Engineer: One lysine on the target stands out. It sits on a strand, and several parts of the starting binder reach it at once. The target is the plasmid pARN4 protein from Sulfolobaceae, perhaps only one domain of it, and the binder is a nanobody.

Target sequence: MNMRWLKKREVIIYFLLFKKFRYEKFNIADAFSVLGPYFSKKVTYNSISYMTKIGLITKLSNVEYRLNPFDDFVLSFLAKPYLERRVTLRRRIQ

Starting design: QVQLVESGGGLVQAGGSLRLSCAASGSIISIGQVGWYRQAPGKQRELVAAISAGGYIYYADSVKGRFTLSRDNAKNTVYLQMNSLKPEDTAVYYCNVFTDNDYWGQGTQVTVSS

Backbone model:
């Protein structure tokens, strides 16, 4: 599937949540409390949903979420596909 | 309407292996968080392993190094390879896909005898 990179808003939301929760579990109400001064509940929910789909957040249960490390996400989302392609290209050229 | 069908459960001796499969009737395995939960009698359902659409893989600490999650997007199927099984792995295992909605299978029993 064609999955887009993060919007500026989504990066900001991640790091606001990270500043509060680090890698501890949080529920959607906790996220609303942290993000409410800046974003609607709809924007917050949609952002968390998308970040779960792409792997920046893990949904642990019906009500609980956890941030995944941003560097691990970058490696799995961007770097791994790119680096695997680079290995193939180098093997073909050599 | 999407259906999830689990298979591969059964009875196995401690130290043994099982491979669970979850086949989806629609193309939802590639667009959300897909994985396995388990529930033992008297316990809360817990996430065992999950893979995101972007390929990030989560494992619960209790199964790291023993269980391997994989996905075949072409077949709309996700697999859980369970090695070095222990009696405490005994549970009903449920396939789950989270998109904008949650989709659940009916579950498959895994029983690990000592």
């Amino acid at each position: 599937m064609n999955m887009r990179w993060l919007k500026k808003r989504e990066v900001i939301i991640y790091f606001l949540l990270f500043k509060k929760f680090r890698y501890e579990k949080f529920n959607i109400a906790d996220a609303f409390s942290v993000l409410g001064p800046y974003f609607s509940k709809k924007v917050t929910y949609n952002s968390i949903s998308y970040m779960t789909k792409i792997g920046l957040i893990t949904k642990l249960s019906n009500v609980e979420y956890r941030l995944n490390p941003f560097d691990d996400f970058v490696l799995s989302f961007l770097a791994k596909p790119y680096l695997e392609r680079r290995v193939t290209l180098r093997r073909r050229i050599q | 309407q999407v259906q999830l069908v689990e298979s591969g459960g059964g009875l196995v001796q401690a130290g043994g292996s099982l491979r669970l499969s979850c086949a989806a009737s629609g193309s939802i395995i590639s667009i959300g968080q897909v994985g396995w939960y388990r529930q033992a009698p008297g316990k809360q359902r817990e996430l065992v392993a999950a893979i995101s659409a972007g390929g990030y893989i989560y494992y619960a600490d209790s199964v790291k190094g023993r269980f391997t999650l994989s996905r075949d997007n072409a077949k709309n199927t996700v697999y859980l390879q369970m090695n070095s099984l222990k009696p405490e792995d005994t549970a009903v295992y449920y396939c789950n896909v989270f998109t904008d909605n949650d989709y659940w299978g009916q579950g498959t029993q895994v029983t690990v005898s000592s």

Which lysine is it, and what holds it?

Analyst: It is the target's Lys59, counting straight along each chain as shown. In the starting model, the binder's Gln33 (CDR1) and Phe98 (CDR3) lie against it, Asp102 (CDR3) forms a salt bridge with it, and Gln33 and framework Tyr37 hydrogen-bond to its backbone. Nearby, Asp100 (CDR3) pairs with the target's Lys53, while CDR2 runs along the neighboring loops and strands. Poses and binding effects alike are calculated here, not measured.

Engineer: Step 1 makes two CDR2 changes to the starting design, Y56T and Y58L. Tyr56 lies on the target's Gly55 and Asn68; Tyr58 covers its Thr58, Leu60 and Arg66. If the Y56T, Y58L variant were made, would it lose grip on the target?

Analyst: Yes, its grip is predicted to loosen greatly. The model gives no trustworthy pose, so new contacts can't be read. Both changes remove an aromatic ring from the interface, which may be the cost. The starting design remains the best design so far.

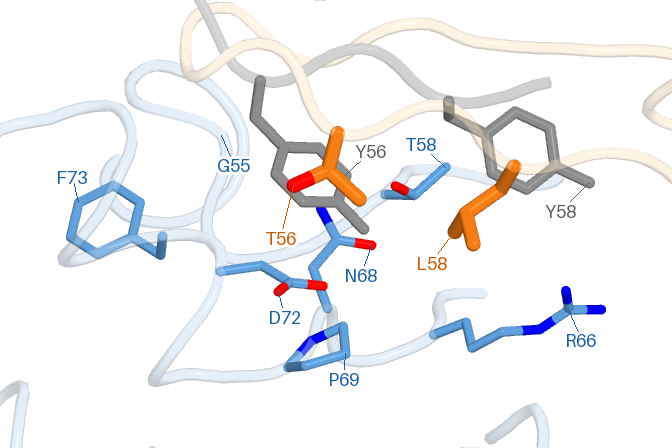
Close-up of Y56T and Y58L, with old side chains gray, new ones orange, and target residues including Gly55, Thr58, Arg66 and Asn68 blue. Here and below, any dashes link polar atoms that lie close in one sampled model; only those that persist from model to model count as bonds in the text.

Engineer: Step 2 returns to that design and pairs Y56R with F98M. Tyr56 has the contacts just described, and Phe98, in CDR3, rests on the target's Thr52 and Lys59. Verdict on Y56R with F98M?

Analyst: Detrimental, by a large predicted margin, so neither change is kept. The pose is again too uncertain to show what Arg56 or Met98 touches. Arg56 swaps a flat ring for a flexible charged chain, a plausible loss, but the pair can't be separated.

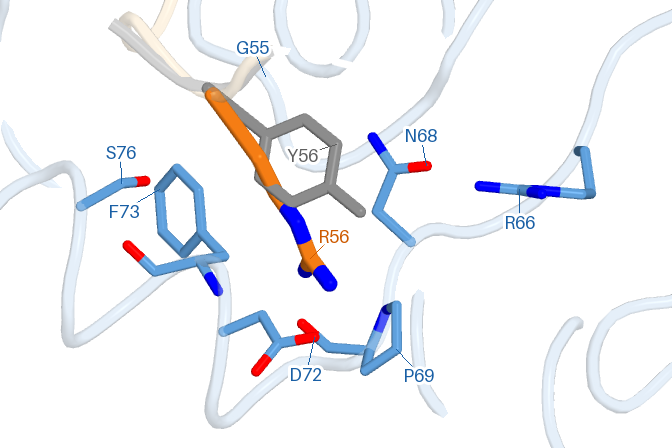
Close-up of Y56R laid onto the earlier design's pose, near the target's Gly55, Arg66, Asn68 and Asp72.

Engineer: Step 3 combines S30L in CDR1 with Y56S, again on the starting design. Ser30 only grazes the target's Met1, while Tyr56 lies on Gly55 and Asn68. For my report I need a short answer, if you would be so kind: what is the expected effect of S30L with Y56S on binding?

Analyst: Expected to diminish binding, and by a lot; the starting design stands. No reliable pose emerges. Serine is much smaller than tyrosine and probably can't cover the same surface, though Leu30 may share the blame.

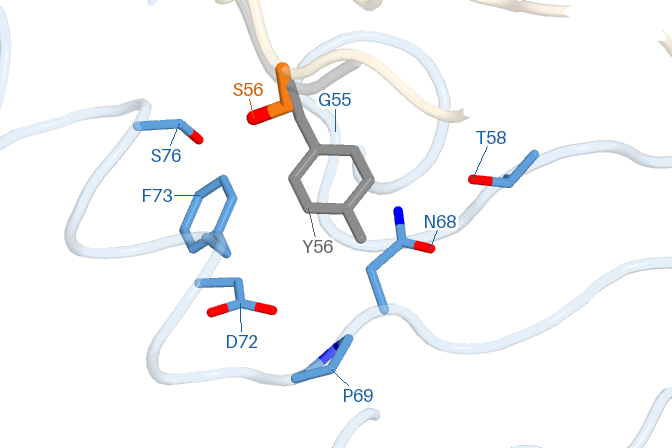
Close-up of Y56S laid onto the earlier design's pose, near the target's Gly55, Asn68, Pro69 and Asp72.

Engineer: Step 4 tries I31S in CDR1 and S52T in CDR2. Ile31 has slight contact with the target's Met1 and Lys53. Ser52 lies against Ile54, and its side chain hydrogen-bonds to that residue's backbone. Say whether I31S with S52T raises binding.

Analyst: It doesn't; the prediction lowers it, plainly but less drastically than in the earlier steps. The best design so far is unchanged. The modelled placement isn't dependable. Threonine keeps the hydroxyl but adds bulk, so space around position 52 may be tight.

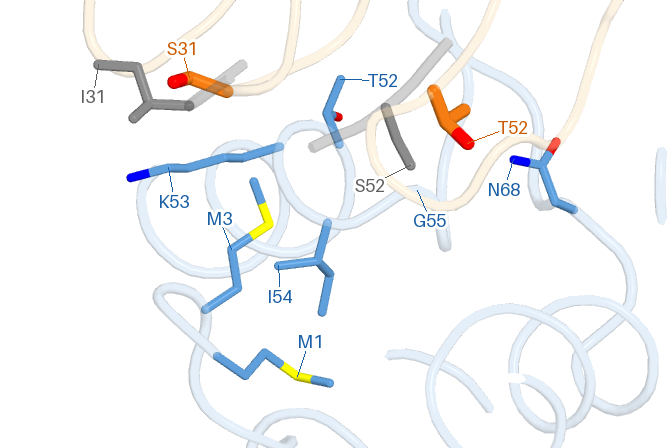
Close-up of I31S and S52T, with the target's Met1, Thr52, Lys53, Ile54 and Gly55.

Engineer: Step 5 makes S52R and D100N on the starting design. Ser52 has its bond to the backbone of the target's Ile54, and Asp100 has its salt bridge with Lys53. If the S52R, D100N variant were made, would it lose grip on the target?

Analyst: Yes, the computed grip loosens greatly, and both changes are dropped. The model can't place the variant with confidence. Asparagine has no charge, so it can't keep the salt bridge with Lys53; that may contribute, as may the much larger Arg52.

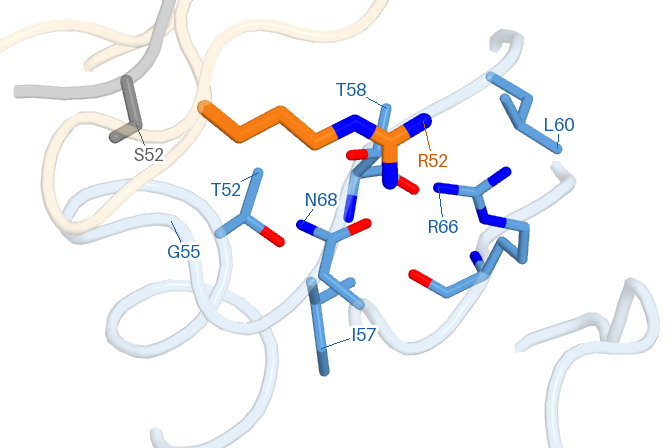
Close-up of S52R laid onto the earlier design's pose, near the target's Thr52, Gly55, Thr58 and Arg66.

Engineer: Step 6 pairs G32N in CDR1 with S52I. Gly32 makes only light contact with the target's Lys53, and Ser52 is still bonded to the backbone of Ile54. Verdict on G32N with S52I?

Analyst: Detrimental, with a large predicted loss; the starting design still leads. No pose is firm enough to give contacts. Both new side chains are bulkier than the old ones, so crowding is a reasonable guess, without saying which matters more.

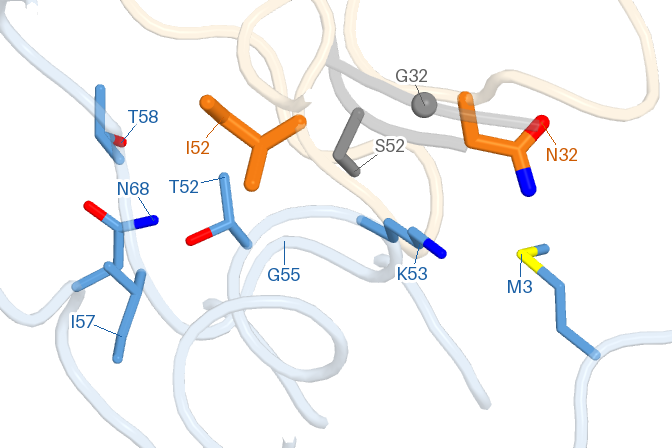
Close-up of G32N and S52I laid onto the earlier design's pose, near the target's Met3, Thr52, Lys53 and Gly55.

Engineer: Step 7 puts asparagine at two neighboring CDR2 positions, S52N and A53N. Ser52 contacts the target's Ile54 as before. Ala53 sits against Met3, and its backbone hydrogen-bonds with the backbone of Lys53. What is the expected effect of S52N with A53N on binding or two for the report?

Analyst: Expected to diminish binding, strongly. The starting design is retained, and the variant's pose is unclear. Asparagine is larger than serine or alanine, and Asn53 also puts a polar group where alanine met greasy Met3. Either could hurt.

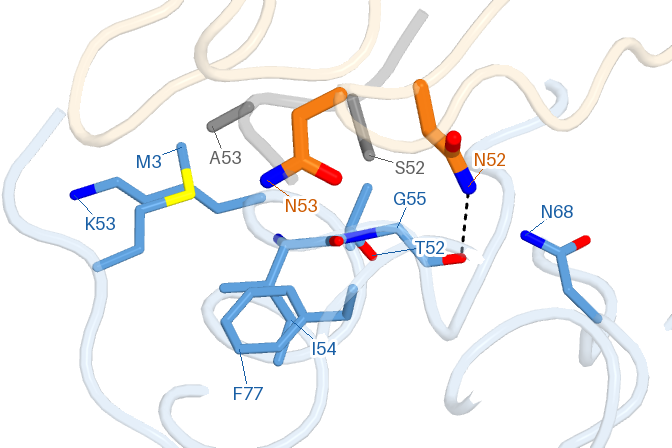
Close-up of S52N and A53N, with the target's Met3, Thr52, Lys53, Ile54 and Gly55.

Engineer: Step 8 makes S30A and Y56I. Ser30 grazes the target's Met1; Tyr56 lies on Gly55 and Asn68. Say whether S30A with Y56I raises binding.

Analyst: It doesn't; binding is predicted to fall sharply, and the starting design stays in front. The contacts are again unresolved. Isoleucine is greasy but has neither ring nor hydroxyl, so greasiness alone may not replace Tyr56.

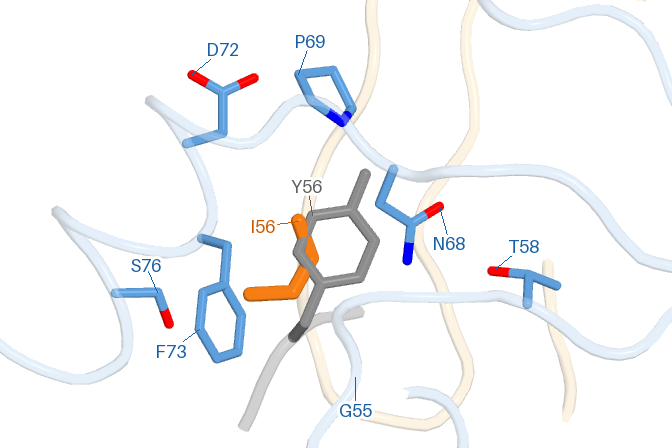
Close-up of Y56I, with the target's Gly55, Asn68, Pro69 and Asp72.

Engineer: Step 9 pairs Y56W with Y58L. Tyr56 touches the target's Gly55 and Asn68, and Tyr58 covers Thr58, Leu60 and Arg66. If the Y56W, Y58L variant were made, would it lose grip on the target?

Analyst: Yes, much of it, according to the prediction, so the starting design is kept. The model doesn't settle on a credible pose. Tryptophan keeps an aromatic group at 56, so the ring lost at 58 is one possible cause; Trp56's larger size is another.

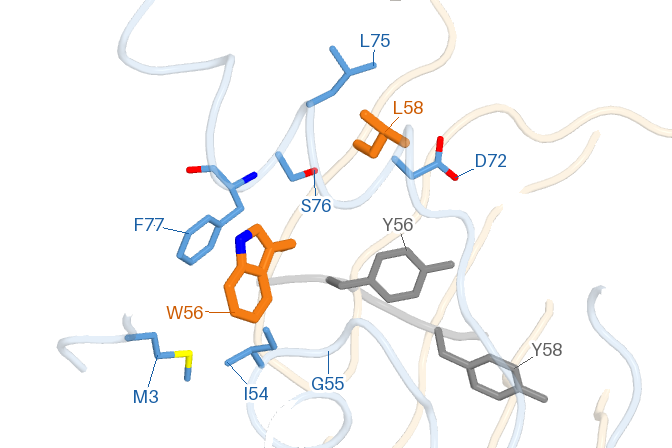
Close-up of Y56W and Y58L, with the target's Met3, Ile54, Gly55, Asp72 and Phe77.

Engineer: Step 10 makes I31S in CDR1 and F98Q in CDR3. Ile31 has slight contact with the target's Met1 and Lys53; Phe98 rests on Thr52 and Lys59. Verdict on I31S with F98Q?

Analyst: Beneficial, by a plain predicted margin. Both changes carry forward in the new best design so far. Gln98 now hydrogen-bonds to the target's Lys59, while Ser31 grazes only Lys53. The binder's Gly54 gains a backbone-to-backbone bond with Lys53, but Tyr37's bond to Lys59 and Asp102's salt bridge with it disappear. A polar side chain may suit Lys59 better than phenylalanine, though I31S is not ruled out as a contributor.

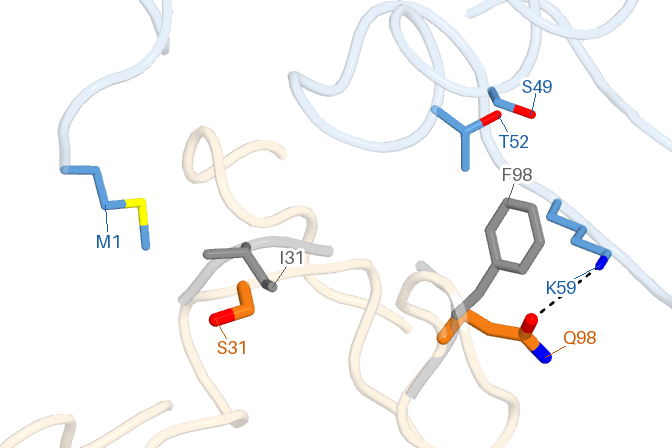
Close-up of I31S and F98Q, with the target's Met1, Ser49, Thr52 and Lys59.

Engineer: Step 11 builds on that design with two CDR1 changes, S30I and S31W. Ser30 lightly touches the target's Met1, and Ser31 its Lys53. What effect on binding should my report expect from S30I with S31W?

Analyst: It is expected to diminish binding, plainly though not hugely, so the step 10 design stays. The modelled binder moves to a different pose: Trp31 lies against the target's Lys80 and Leu83, and Ile30 has no lasting contact. The large, greasy tryptophan may favor that other surface.

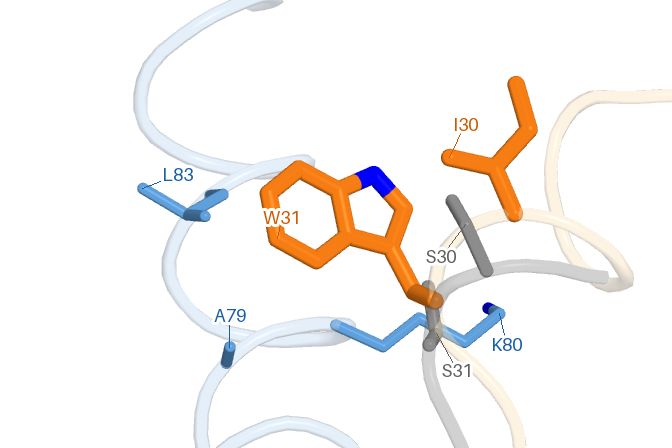
Close-up of S30I and S31W, with the old binder laid onto the new pose, near the target's Ala79, Lys80 and Leu83.

Engineer: Step 12 puts acids into CDR2, S52D and Y58E, on the step 10 design. Ser52 bonds to the backbone of the target's Ile54, and Tyr58 covers Thr58, Leu60 and Arg66. Say whether S52D with Y58E raises binding.

Analyst: It doesn't; the prediction lowers it greatly, and the step 10 design is kept. The new contacts can't be trusted. Glu58 has a charge that could attract Arg66, but it lacks the ring that covered Leu60, which may outweigh that.

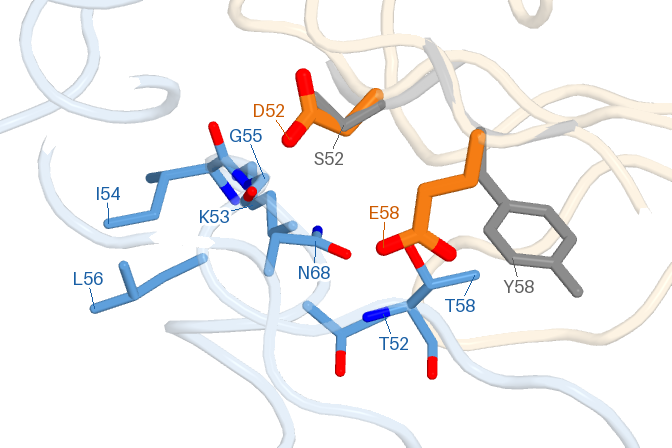
Close-up of S52D and Y58E laid onto the earlier design's pose, near the target's Thr52, Lys53, Ile54 and Thr58.

Engineer: Step 13 makes I29F in CDR1 and Q98E in CDR3. Ile29 has no lasting contact with the target, while Gln98 hydrogen-bonds to Lys59. If the I29F, Q98E variant were made, would it lose grip on the target?

Analyst: No, its grip is predicted to tighten, by a plain margin. Both changes carry forward into the best design so far. Glu98 rests on Lys59 and forms a salt bridge with it; Phe29 still has no lasting contact. Opposite charges make Glu98 the likelier source of the gain, but the pair isn't tested apart.

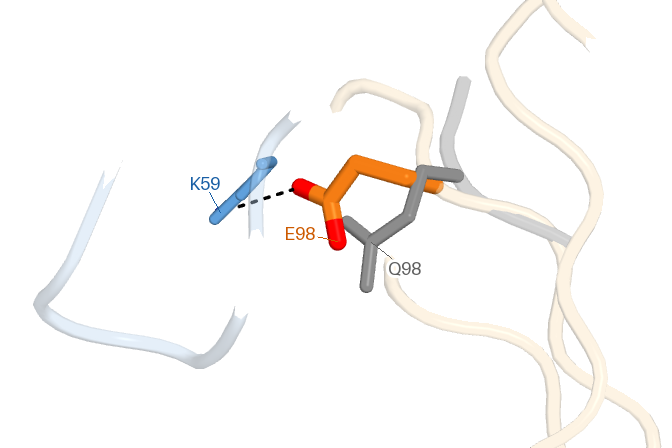
Close-up of Q98E beside the target's Lys59.

Engineer: Step 14 adds G54R and Y56F to that design. The binder's Gly54 has its backbone bond with the target's Lys53, and Tyr56 lies on Gly55, Asn68 and Asp72. Verdict on G54R with Y56F?

Analyst: Detrimental, with a large predicted loss, so the step 13 design stays. The pose is unresolved. Arg54 brings bulk where glycine had no side chain, while Phe56 keeps the ring and loses only the hydroxyl. Either may matter.

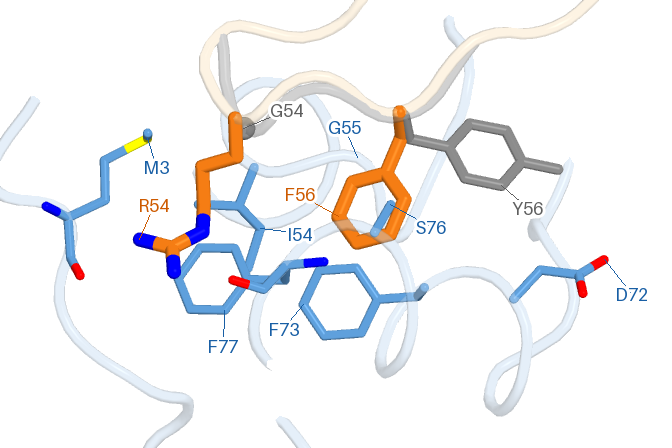
Close-up of G54R and Y56F laid onto the earlier design's pose, near the target's Ile54, Gly55, Asp72 and Phe77.

Engineer: Step 15 combines S52N and Y58W. Ser52 bonds to the backbone of the target's Ile54, and Tyr58 covers Thr58, Leu60 and Arg66. How should my report describe the expected effect of S52N with Y58W on binding?

Analyst: Expected to diminish binding, by a large margin; the step 13 design is unchanged. Here the contacts are readable. Asn52 bonds to the backbone of the target's Thr52 and sits on Gly55, Trp58 no longer reaches Arg66, and Gly54's bond with Lys53 is gone. The larger side chains may disturb how CDR2 sits.

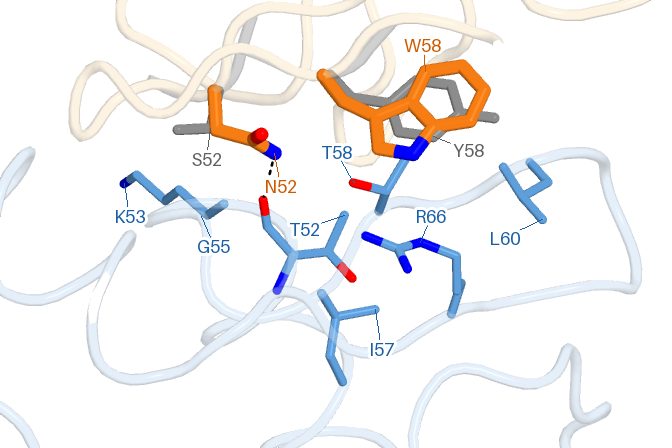
Close-up of S52N and Y58W, with the target's Thr52, Gly55, Thr58, Leu60 and Arg66.

Engineer: Step 16 makes S30L in CDR1 and S52A in CDR2 on the step 13 design. Ser30 lightly touches the target's Lys53; Ser52 bonds to the backbone of Ile54. Say whether S30L with S52A raises binding.

Analyst: It does, by a plain predicted margin, and both changes join the best design so far. Leu30 grazes Met1 and Lys53. Ala52 gives up the hydrogen bond and keeps only light contact with the target's Thr52, Lys53, Ile54 and Gly55. The contacts don't explain the gain, though a small side chain may fit this close space.

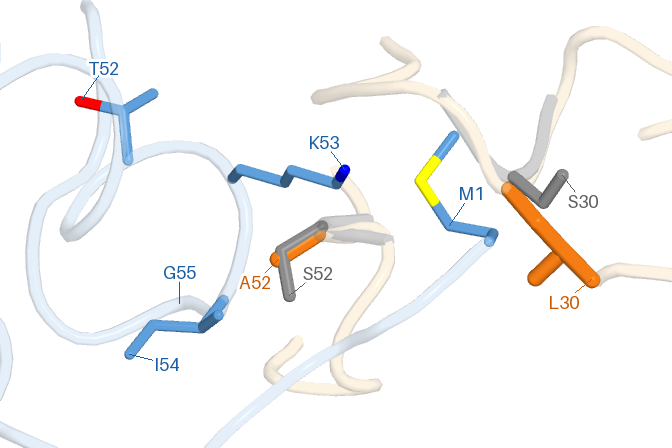
Close-up of S30L and S52A, with the target's Met1, Thr52, Lys53, Ile54 and Gly55.

Engineer: Step 17 pairs Y58R in CDR2 with D102N in CDR3, on the step 16 design. Tyr58 covers the target's Thr58, Leu60 and Arg66, and Asp102 now only skims Asn62. If the Y58R, D102N variant were made, would it lose grip on the target?

Analyst: Yes, and the predicted loss is large, so neither change is kept. No pose is secure enough to show new contacts. Arg58 would bring positive charge near the target's Arg66, so repulsion is a likely factor.

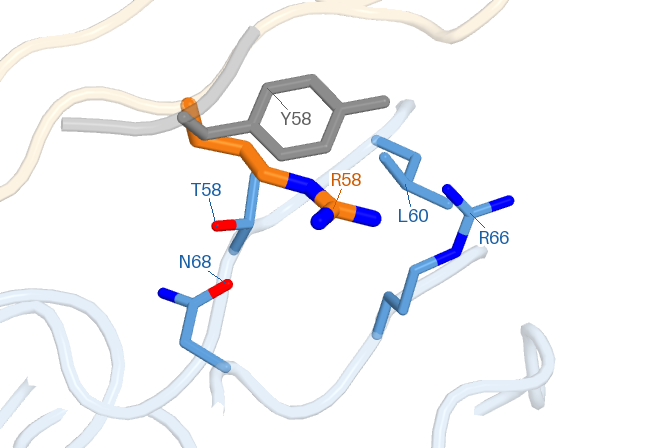
Close-up of Y58R, with the target's Thr58, Leu60, Arg66 and Asn68.

Engineer: Which design stands at the end, and how does it compare with the start?

Analyst: The step 16 design, carrying I29F, S30L, I31S, S52A and F98E. It is predicted to bind far better than the start, with a confidently modelled interface.

Final design: QVQLVESGGGLVQAGGSLRLSCAASGSIFLSGQVGWYRQAPGKQRELVAAIAAGGYIYYADSVKGRFTLSRDNAKNTVYLQMNSLKPEDTAVYYCNVETDNDYWGQGTQVTVSS

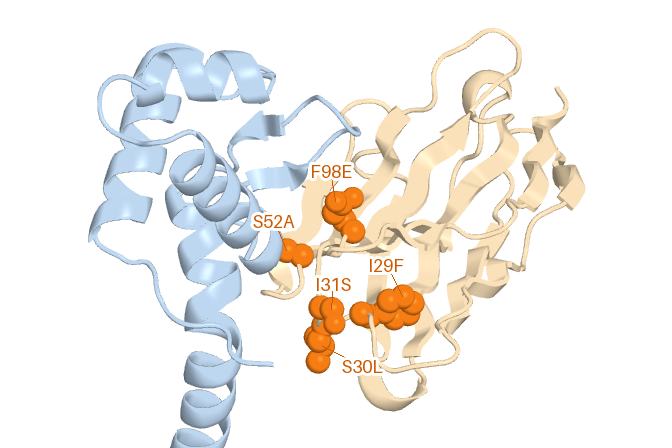
The whole final complex, with the target pale blue, the binder pale orange, and the side chains that differ from the start shown as orange spheres.

Engineer: What does this target want from a binder?

Analyst: The predictions favor a negative side chain at binder position 98, facing the target's Lys59. Phenylalanine gives way to glutamine and then glutamate there, each time with a predicted gain, though each came with a CDR1 change.

They also favor tyrosine at 56, on the target's Gly55, Asn68 and Asp72, and at 58, on Thr58, Leu60 and Arg66. Every replacement tried at either position comes with a large predicted loss, even other aromatics. All were paired, so neither tyrosine is proven essential alone.

Position 52 seems to want a small side chain: alanine is in the winning pair, while every larger residue tried sits in a losing one. Small residues also look prudent at 53 and 54, whose backbones bond with the target's Lys53, but each was tested only once, in a pair. Gln33 and Leu47 touch Lys59 and Leu60 in the final model and were never varied, so keeping them is the cautious choice.

What to avoid is bulk in the middle of CDR2, positive charge near Arg66, and a large greasy residue at 31, which comes with a shifted pose.